# Designing a minibinder for a Streptomyces ASCH domain

How does a small protein grip a surface that is both oily and charged? This site, on an ASCH domain-containing protein from Streptomyces, mixes leucines, valines and a tyrosine with acidic side chains, an arginine and exposed backbone. Covering the oily parts tends to pay, but any polar group stripped of water needs something in return.

The target sequence: MWPRIDGLRTLDLGVPGELRDRLNALVLAGRKRATAGLLEADYRAEGEEPETVGERLVLVGSDGQRVTEVVVESVDVMPLGSVPWDFARAEGEGDADLAEWRAGHIAYWESVGQAVDDGTAIVCVCFALAPPA

The starting binder, a helical protein of 64 residues: MQELLNKYGDEAFKILEERGKLPKNYLMGWYIAIVVAKKYVEAGNYDYDEVVEAIVEAIVEAEQ

Predicted structure:
């Protein structure tokens, strides 16, 4: 089970350190508005289900502290081979096209020990920065 | 081992930022960092400066 902050699930981008800090900066700038997770490795293996529309999540820093909150706008589970460019573009990570997005994500998942293929179930979560209280 | 590889990646990204050469694709850049670091460590080379510079060079070259 993932940790909770103030009763909310967390959004943990990349690995802690320079990668996470830079991905978090993209969220804070309004550029990164989506994230892709592995249904089995990231959710089910942790006893978690995909996010739900309207759910608030706590974006966490590399130190595990609260950075900000986001509100989930959509959640779709689909095979990696079916992920559309509109979603990949919403991740805001600088990919020029879908092929580049796929290559980067497959490479990242391999770097953390997760082999994937076009049939691997991906949780596609779109979100927006939560309004200030 | 993964913690060590992540530390090399972190240092390489810091240097890339200092030089204004951060990769546009962070995830691909991170993958390159881990692959290069792993090759050095598996070869028994733990020289911090040598490993980190190899990563920096590989990432810069991949962006060209």
């Amino acid at each position: 089970m993932w940790p909770r902050i103030d009763g909310l699930r967390t959004l943990d981008l990349g690995v802690p350190g320079e990668l996470r800090d830079r991905l978090n900066a993209l969220v804070l700038a309004g550029r990164k508005r989506a994230t892709a997770g592995l249904l089995e490795a990231d959710y089910r293996a942790e006893g978690e289900e995909p996010e739900t529309v309207g759910e608030r999540l706590v974006l966490v820093g590399s130190d595990g502290q609260r950075v900000t909150e986001v509100v989930v706008e959509s959640v779709d589970v689909m095979p990696l081979g079916s992920v559309p460019w509109d979603f990949a573009r919403a991740e805001g990570e600088g990919d020029a096209d879908l092929a580049e997005w796929r290559a980067g994500h497959i490479a990242y998942w391999e770097s953390v020990g997760q082999a994937v293929d076009d049939g691997t179930a991906i949780v596609c979560v779109c979100f927006a920065l939560a309004p200030p209280a | 081992m993964q913690e060590l590889l992540n530390k090399y990646g972190d240092e390489a990204f810091k240097i890339l930022e200092e030089r204004g050469k951060l990769p546009k694709n962070y995830l691909m850049g991170w993958y390159i960092a881990i692959v290069v670091a792993k090759k050095y460590v598996e070869a028994g080379n733990y020289d911090y400066d040598e490993v980190v510079e190899a990563i920096v060079e590989a990432i810069v070259e991949a962006e060209q």

Every structure and binding effect here is computed, not measured. Each variant is made from the best design so far and compared with it.

## E17Y and W30T

What happens when the binder takes tyrosine at 17 and threonine at 30? It ranks far worse, and the starting design stays.

Originally, E17 in the binder's first helix forms a salt bridge with target R22, while W30 in the second covers target V15, L19 and Y108. Tyrosine lacks the charge and threonine the bulk. Either loss could matter, but the variant cannot be placed reliably on the target.

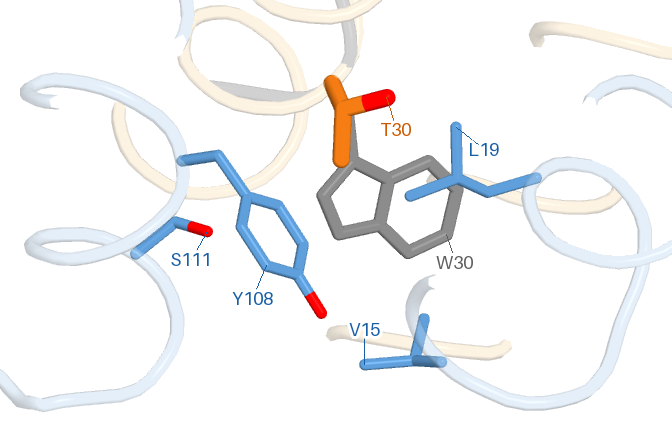
W30T laid onto the earlier pose by target V15, L19 and Y108, with the old side chain gray, the new one orange and target residues blue. These views use one predicted model apiece and draw its polar contacts as dashes; the discussion ignores those that don't recur across predictions.

## D10N and M28I

How do asparagine at 10 and isoleucine at 28 fare? The pair comes out ahead in the prediction, and both are kept.

Binder D10 hydrogen-bonds to the backbone of target E18. N10 retains that bond, adds one to the backbone of target P16 and touches G17. Removing a negative charge beside a glutamate may also help. Binder position 28 shifts from target A103 and A107 to A103 and G104. Neither replacement can be credited alone.

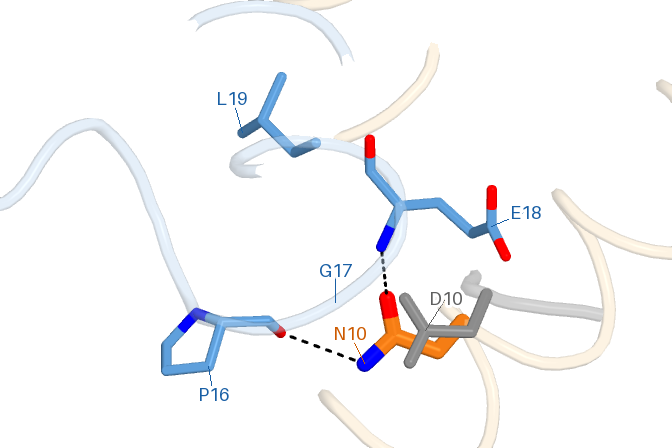
D10N beside target P16, G17 and E18.

## Y31Q

What does glutamine do in place of binder Y31? The modelled interaction gets weaker, so tyrosine stays.

The ring lies against target A107 and E110. Glutamine touches A107 and S111 and hydrogen-bonds to E110. That bond probably earns less than the broad ring does, since water already serves an exposed glutamate well.

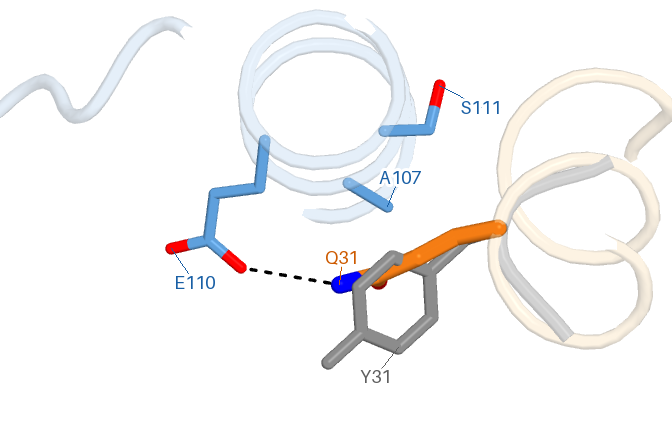
Y31Q with target A107, E110 and S111.

## Q2R and K38R

Do arginines at binder positions 2 and 38 make a difference? The ranking is about the same, and neither is adopted here.

Like Q2, R2 hydrogen-bonds to the backbone of target S111, and it also reaches V112. Position 38 has no lasting contact with the target before or after. An extra contact need not improve a design.

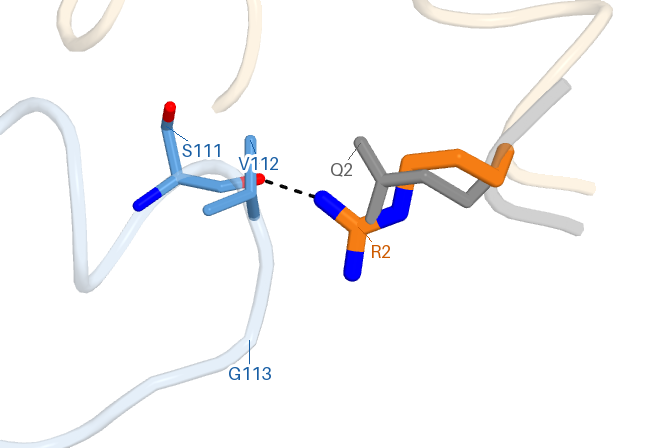
Q2R near target S111, V112 and G113.

## L27V

What if binder L27 shortens to valine? The variant is predicted to bind more weakly and is set aside.

Leucine reaches target L19, G104, H105 and Y108, whereas valine touches only Y108. Binder I28 also loses its contacts, though some appear elsewhere. Valine is hydrophobic too, but seems too short to span this part of the site.

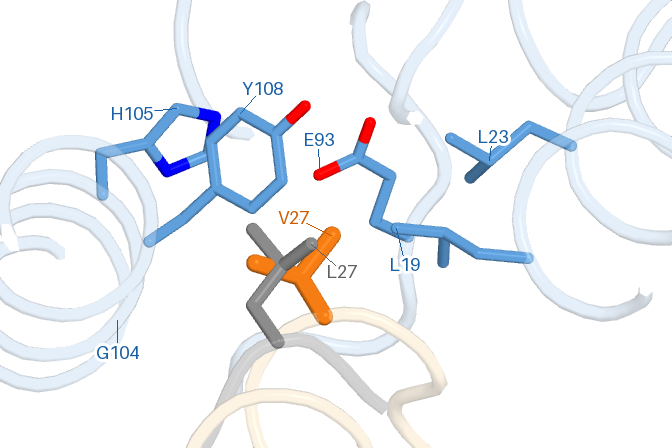
L27V among target L19, G104, H105 and Y108.

## L22Y and Y31T

How does the binder respond to tyrosine at 22 and threonine at 31? It ranks worse, and both are dropped.

Position 22, in the binder's loop, rests on target R22 either way. T31 keeps target A107 but loses E110. As with Y31Q, losing the ring is a plausible cause, although L22Y may contribute.

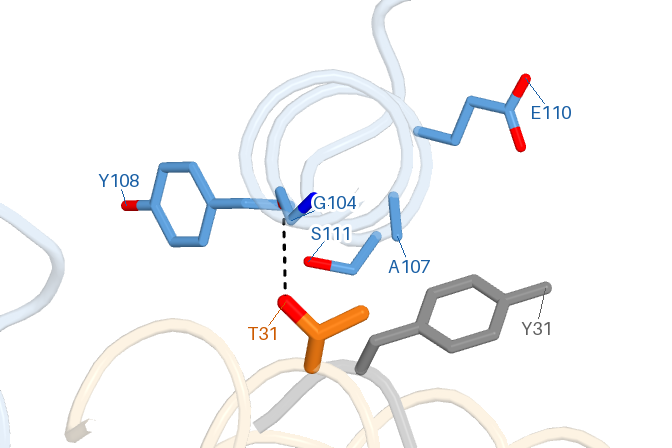
Y31T facing target A107, E110 and S111.

## Q2T and I34N

What follows from threonine at 2 and asparagine at 34? The modelled interaction gets much weaker, and neither is kept.

Binder T2 loses the hydrogen bond to the backbone of target S111. N34 still touches that serine, but offers a polar amide where isoleucine offered hydrocarbon. Both changes affect the same target residue, and their shares cannot be separated.

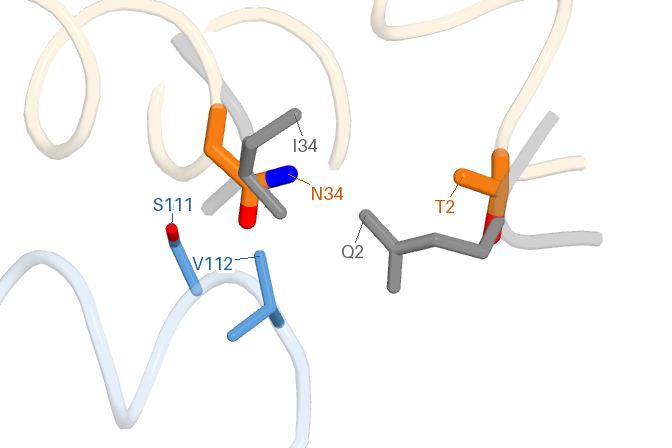
I34N and Q2T by target S111 and V112.

## N10V, E17Q, L22E and Y26W

Where do these four replacements leave the binder? Far behind in the prediction, so none carries forward.

No reliable bound arrangement emerges, leaving only the old contacts as clues. Binder N10 hydrogen-bonds to target backbone, which a valine side chain cannot do. Binder E17, L22 and Y26 all meet target R22, so changing them together may disrupt the fit around that arginine.

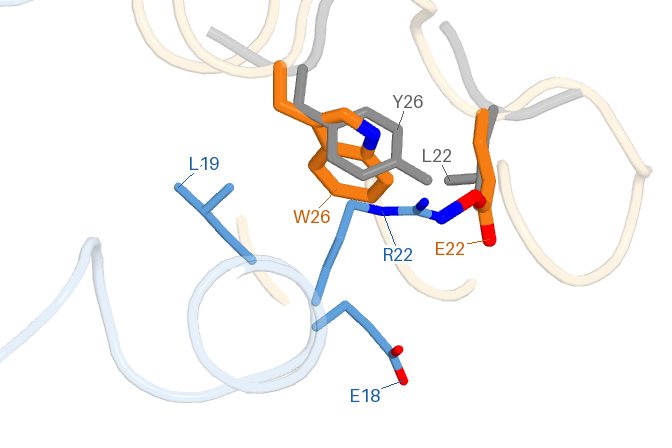
Y26W and L22E with target E18, L19 and R22.

## N25L

What does leucine bring to position 25 in the binder's loop? This variant is predicted to bind more tightly and becomes the best design so far.

N25 only grazes target D95, E100 and G104. Leucine settles against G94, D95 and E100, although binder I28 loses target A103. Even an acidic patch has backbone and side-chain carbons to lean on, and leucine probably gains by covering them.

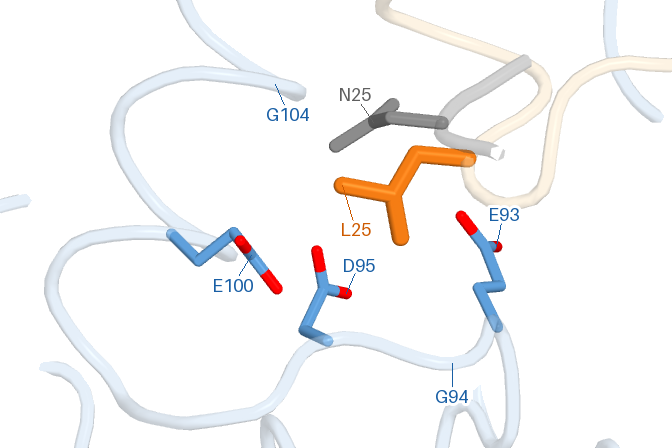
N25L beside target G94, D95 and E100.

## G9A and I15T

Do alanine at 9 and threonine at 15 matter? Together they rank better, and both are retained.

Neither binder position touches the target consistently, and binder N10 loses its contact with target G17, so the contacts do not explain the gain. Alanine favors helices more than glycine does and might steady the first helix, but it is not tested alone.

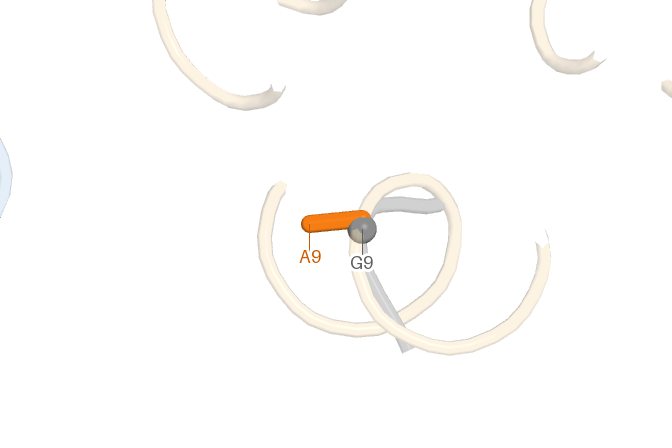
G9A, with no target residue close enough to draw.

## Y48E

What about glutamate at 48, in the binder's third helix? The prediction is essentially unchanged, and the replacement is not taken up here.

Neither side chain engages the target. Elsewhere, binder N10 and Y26 gain contacts while L25 loses some, with no evident net effect.

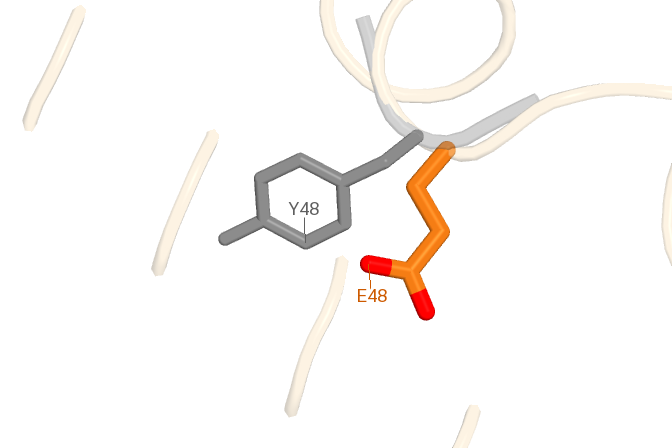
Y48E, with no target residue within drawing range.

## L25K

How does lysine compare with leucine at binder position 25? It comes out behind in the prediction, and L25 stays.

Lysine still touches target G94 and D95, adds salt bridges to D95 and E100, and hydrogen-bonds to the backbone of G94. These attractions may fail to repay the cost of pulling charges out of water and pinning a flexible side chain.

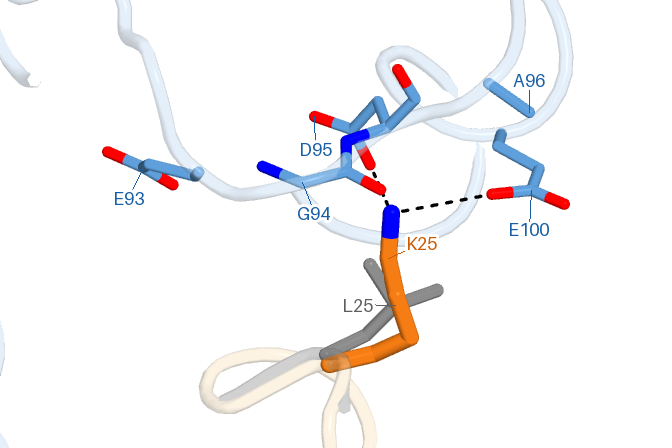
L25K near target G94, D95 and E100.

## Y26Q

What happens when binder Y26 becomes glutamine? The variant ranks worse and is discarded.

Both residues touch target R22, but with glutamine the neighboring binder L25 loses target G94 and D95. The ring may give the arginine a broader resting surface while helping to position the binder's loop.

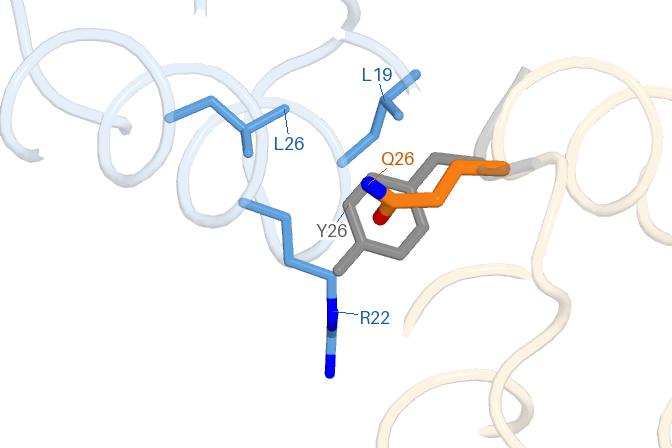
Y26Q with target L19, R22 and L26.

## K24Y and I34Q

How do tyrosine at 24 and glutamine at 34 perform? The variant is predicted to bind far more weakly, so both are left out.

Binder position 24 trades a hydrogen bond to target G94's backbone for one to E100, and Q34 still touches target S111. Farther away, binder Q2 loses its bond to S111, and binder E17 and L22 lose their salt bridge and packing with target R22. A polar residue at 34 again accompanies a large drop, though again with a second replacement.

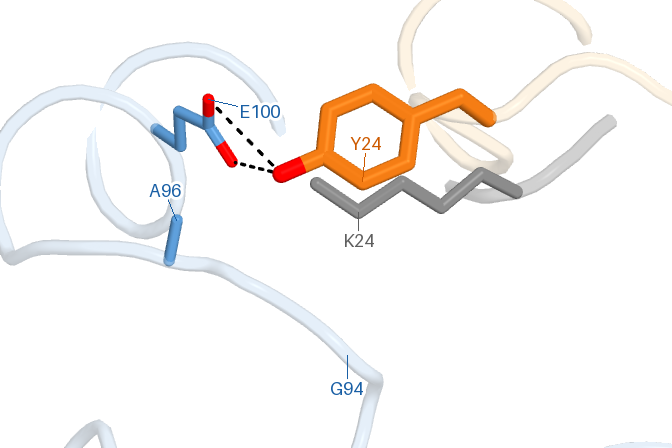
K24Y by target G94, A96 and E100.

## F13L, E17R, Y26F and L27N

What is the combined effect of these four replacements? The variant ranks about level, and the best design so far stands.

Binder L13 still touches target E18. R17 forms a salt bridge with that glutamate, replacing the bridge to target R22 and removing a like-charge pairing. F26 contacts target E18, L19 and R22. N27 keeps target G104 and Y108 and hydrogen-bonds to E93, but gives up L19 and H105. Binder L22 and L25 also lose contacts. Gains may offset losses, so no single replacement is shown to be neutral.

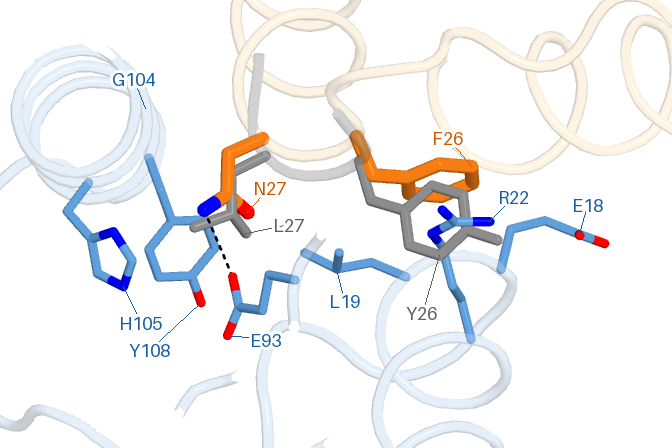
L27N and Y26F among target L19, R22, E93, G104 and Y108.

## L25N

What if binder position 25 returns to asparagine? The modelled interaction gets weaker, and leucine remains.

Close packing on target G94, D95 and E100 gives way to glancing contact, and binder E17 and L22 lose their salt bridge and packing with target R22. The reversal supports the earlier preference for leucine.

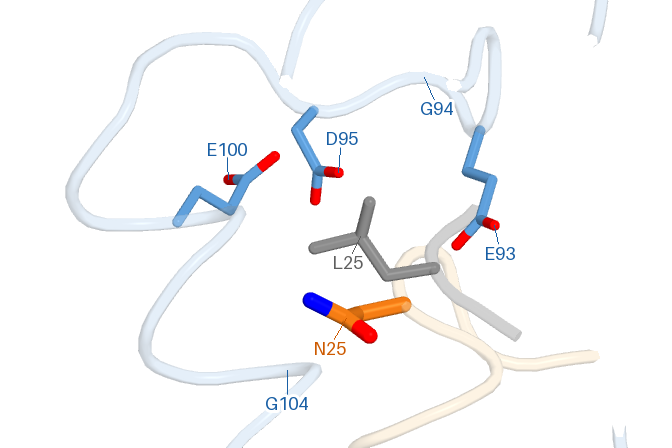
L25N beside target G94, D95, E100 and G104.

## Q2R, E18K, K39E and Y48E

What do four changes of charge do to the binder? They come out ahead in the prediction, and all are kept.

R2 holds the bond to target S111's backbone and adds contact with V112. Binder positions 18, 39 and 48 stay off the interface. Q2R and Y48E each appeared in a variant with no gain, so the cause may be the other two, or the combination. The contacts do not settle it.

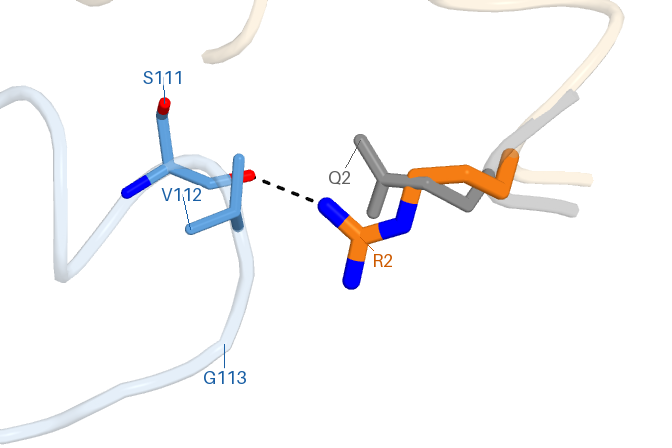
Q2R alongside target S111, V112 and G113.

## The resulting design

This last variant is the best overall. It carries Q2R, G9A, D10N, I15T, E18K, N25L, M28I, K39E and Y48E, ranks far better than the start, and has a confidently predicted interface.

Its sequence: MRELLNKYANEAFKTLEKRGKLPKLYLIGWYIAIVVAKEYVEAGNYDEDEVVEAIVEAIVEAEQ

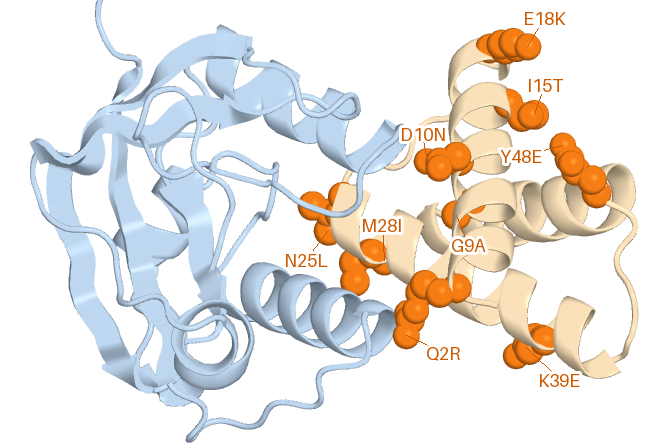
The final complex, with the target pale blue, the binder pale orange and side chains that differ from the start as orange spheres.

## What this target wants

The predictions favor a broad hydrophobic face on the binder's second helix. L27 and W30 cover target L19 and Y108, aromatic rings at 26 and 31 lie against target R22 and the A107/E110 patch, and I34 rests on target S111. In the binder's loop, leucine at 25 is preferred to asparagine or lysine despite its acidic surroundings. Single replacements support the choices at 25, 26, 27 and 31; evidence for 30 and 34 comes only from combinations.

Around that face, the favored design has binder R2 and N10 hydrogen-bonding to target backbone, E17 paired with target R22, and K24 with target E100.

The predictions argue against shortening binder L27 to valine or removing the rings at 26 and 31, and less certainly against polar residues at 30 and 34. At 25 and 31, they favor keeping good packing over trading it for new hydrogen bonds or salt bridges.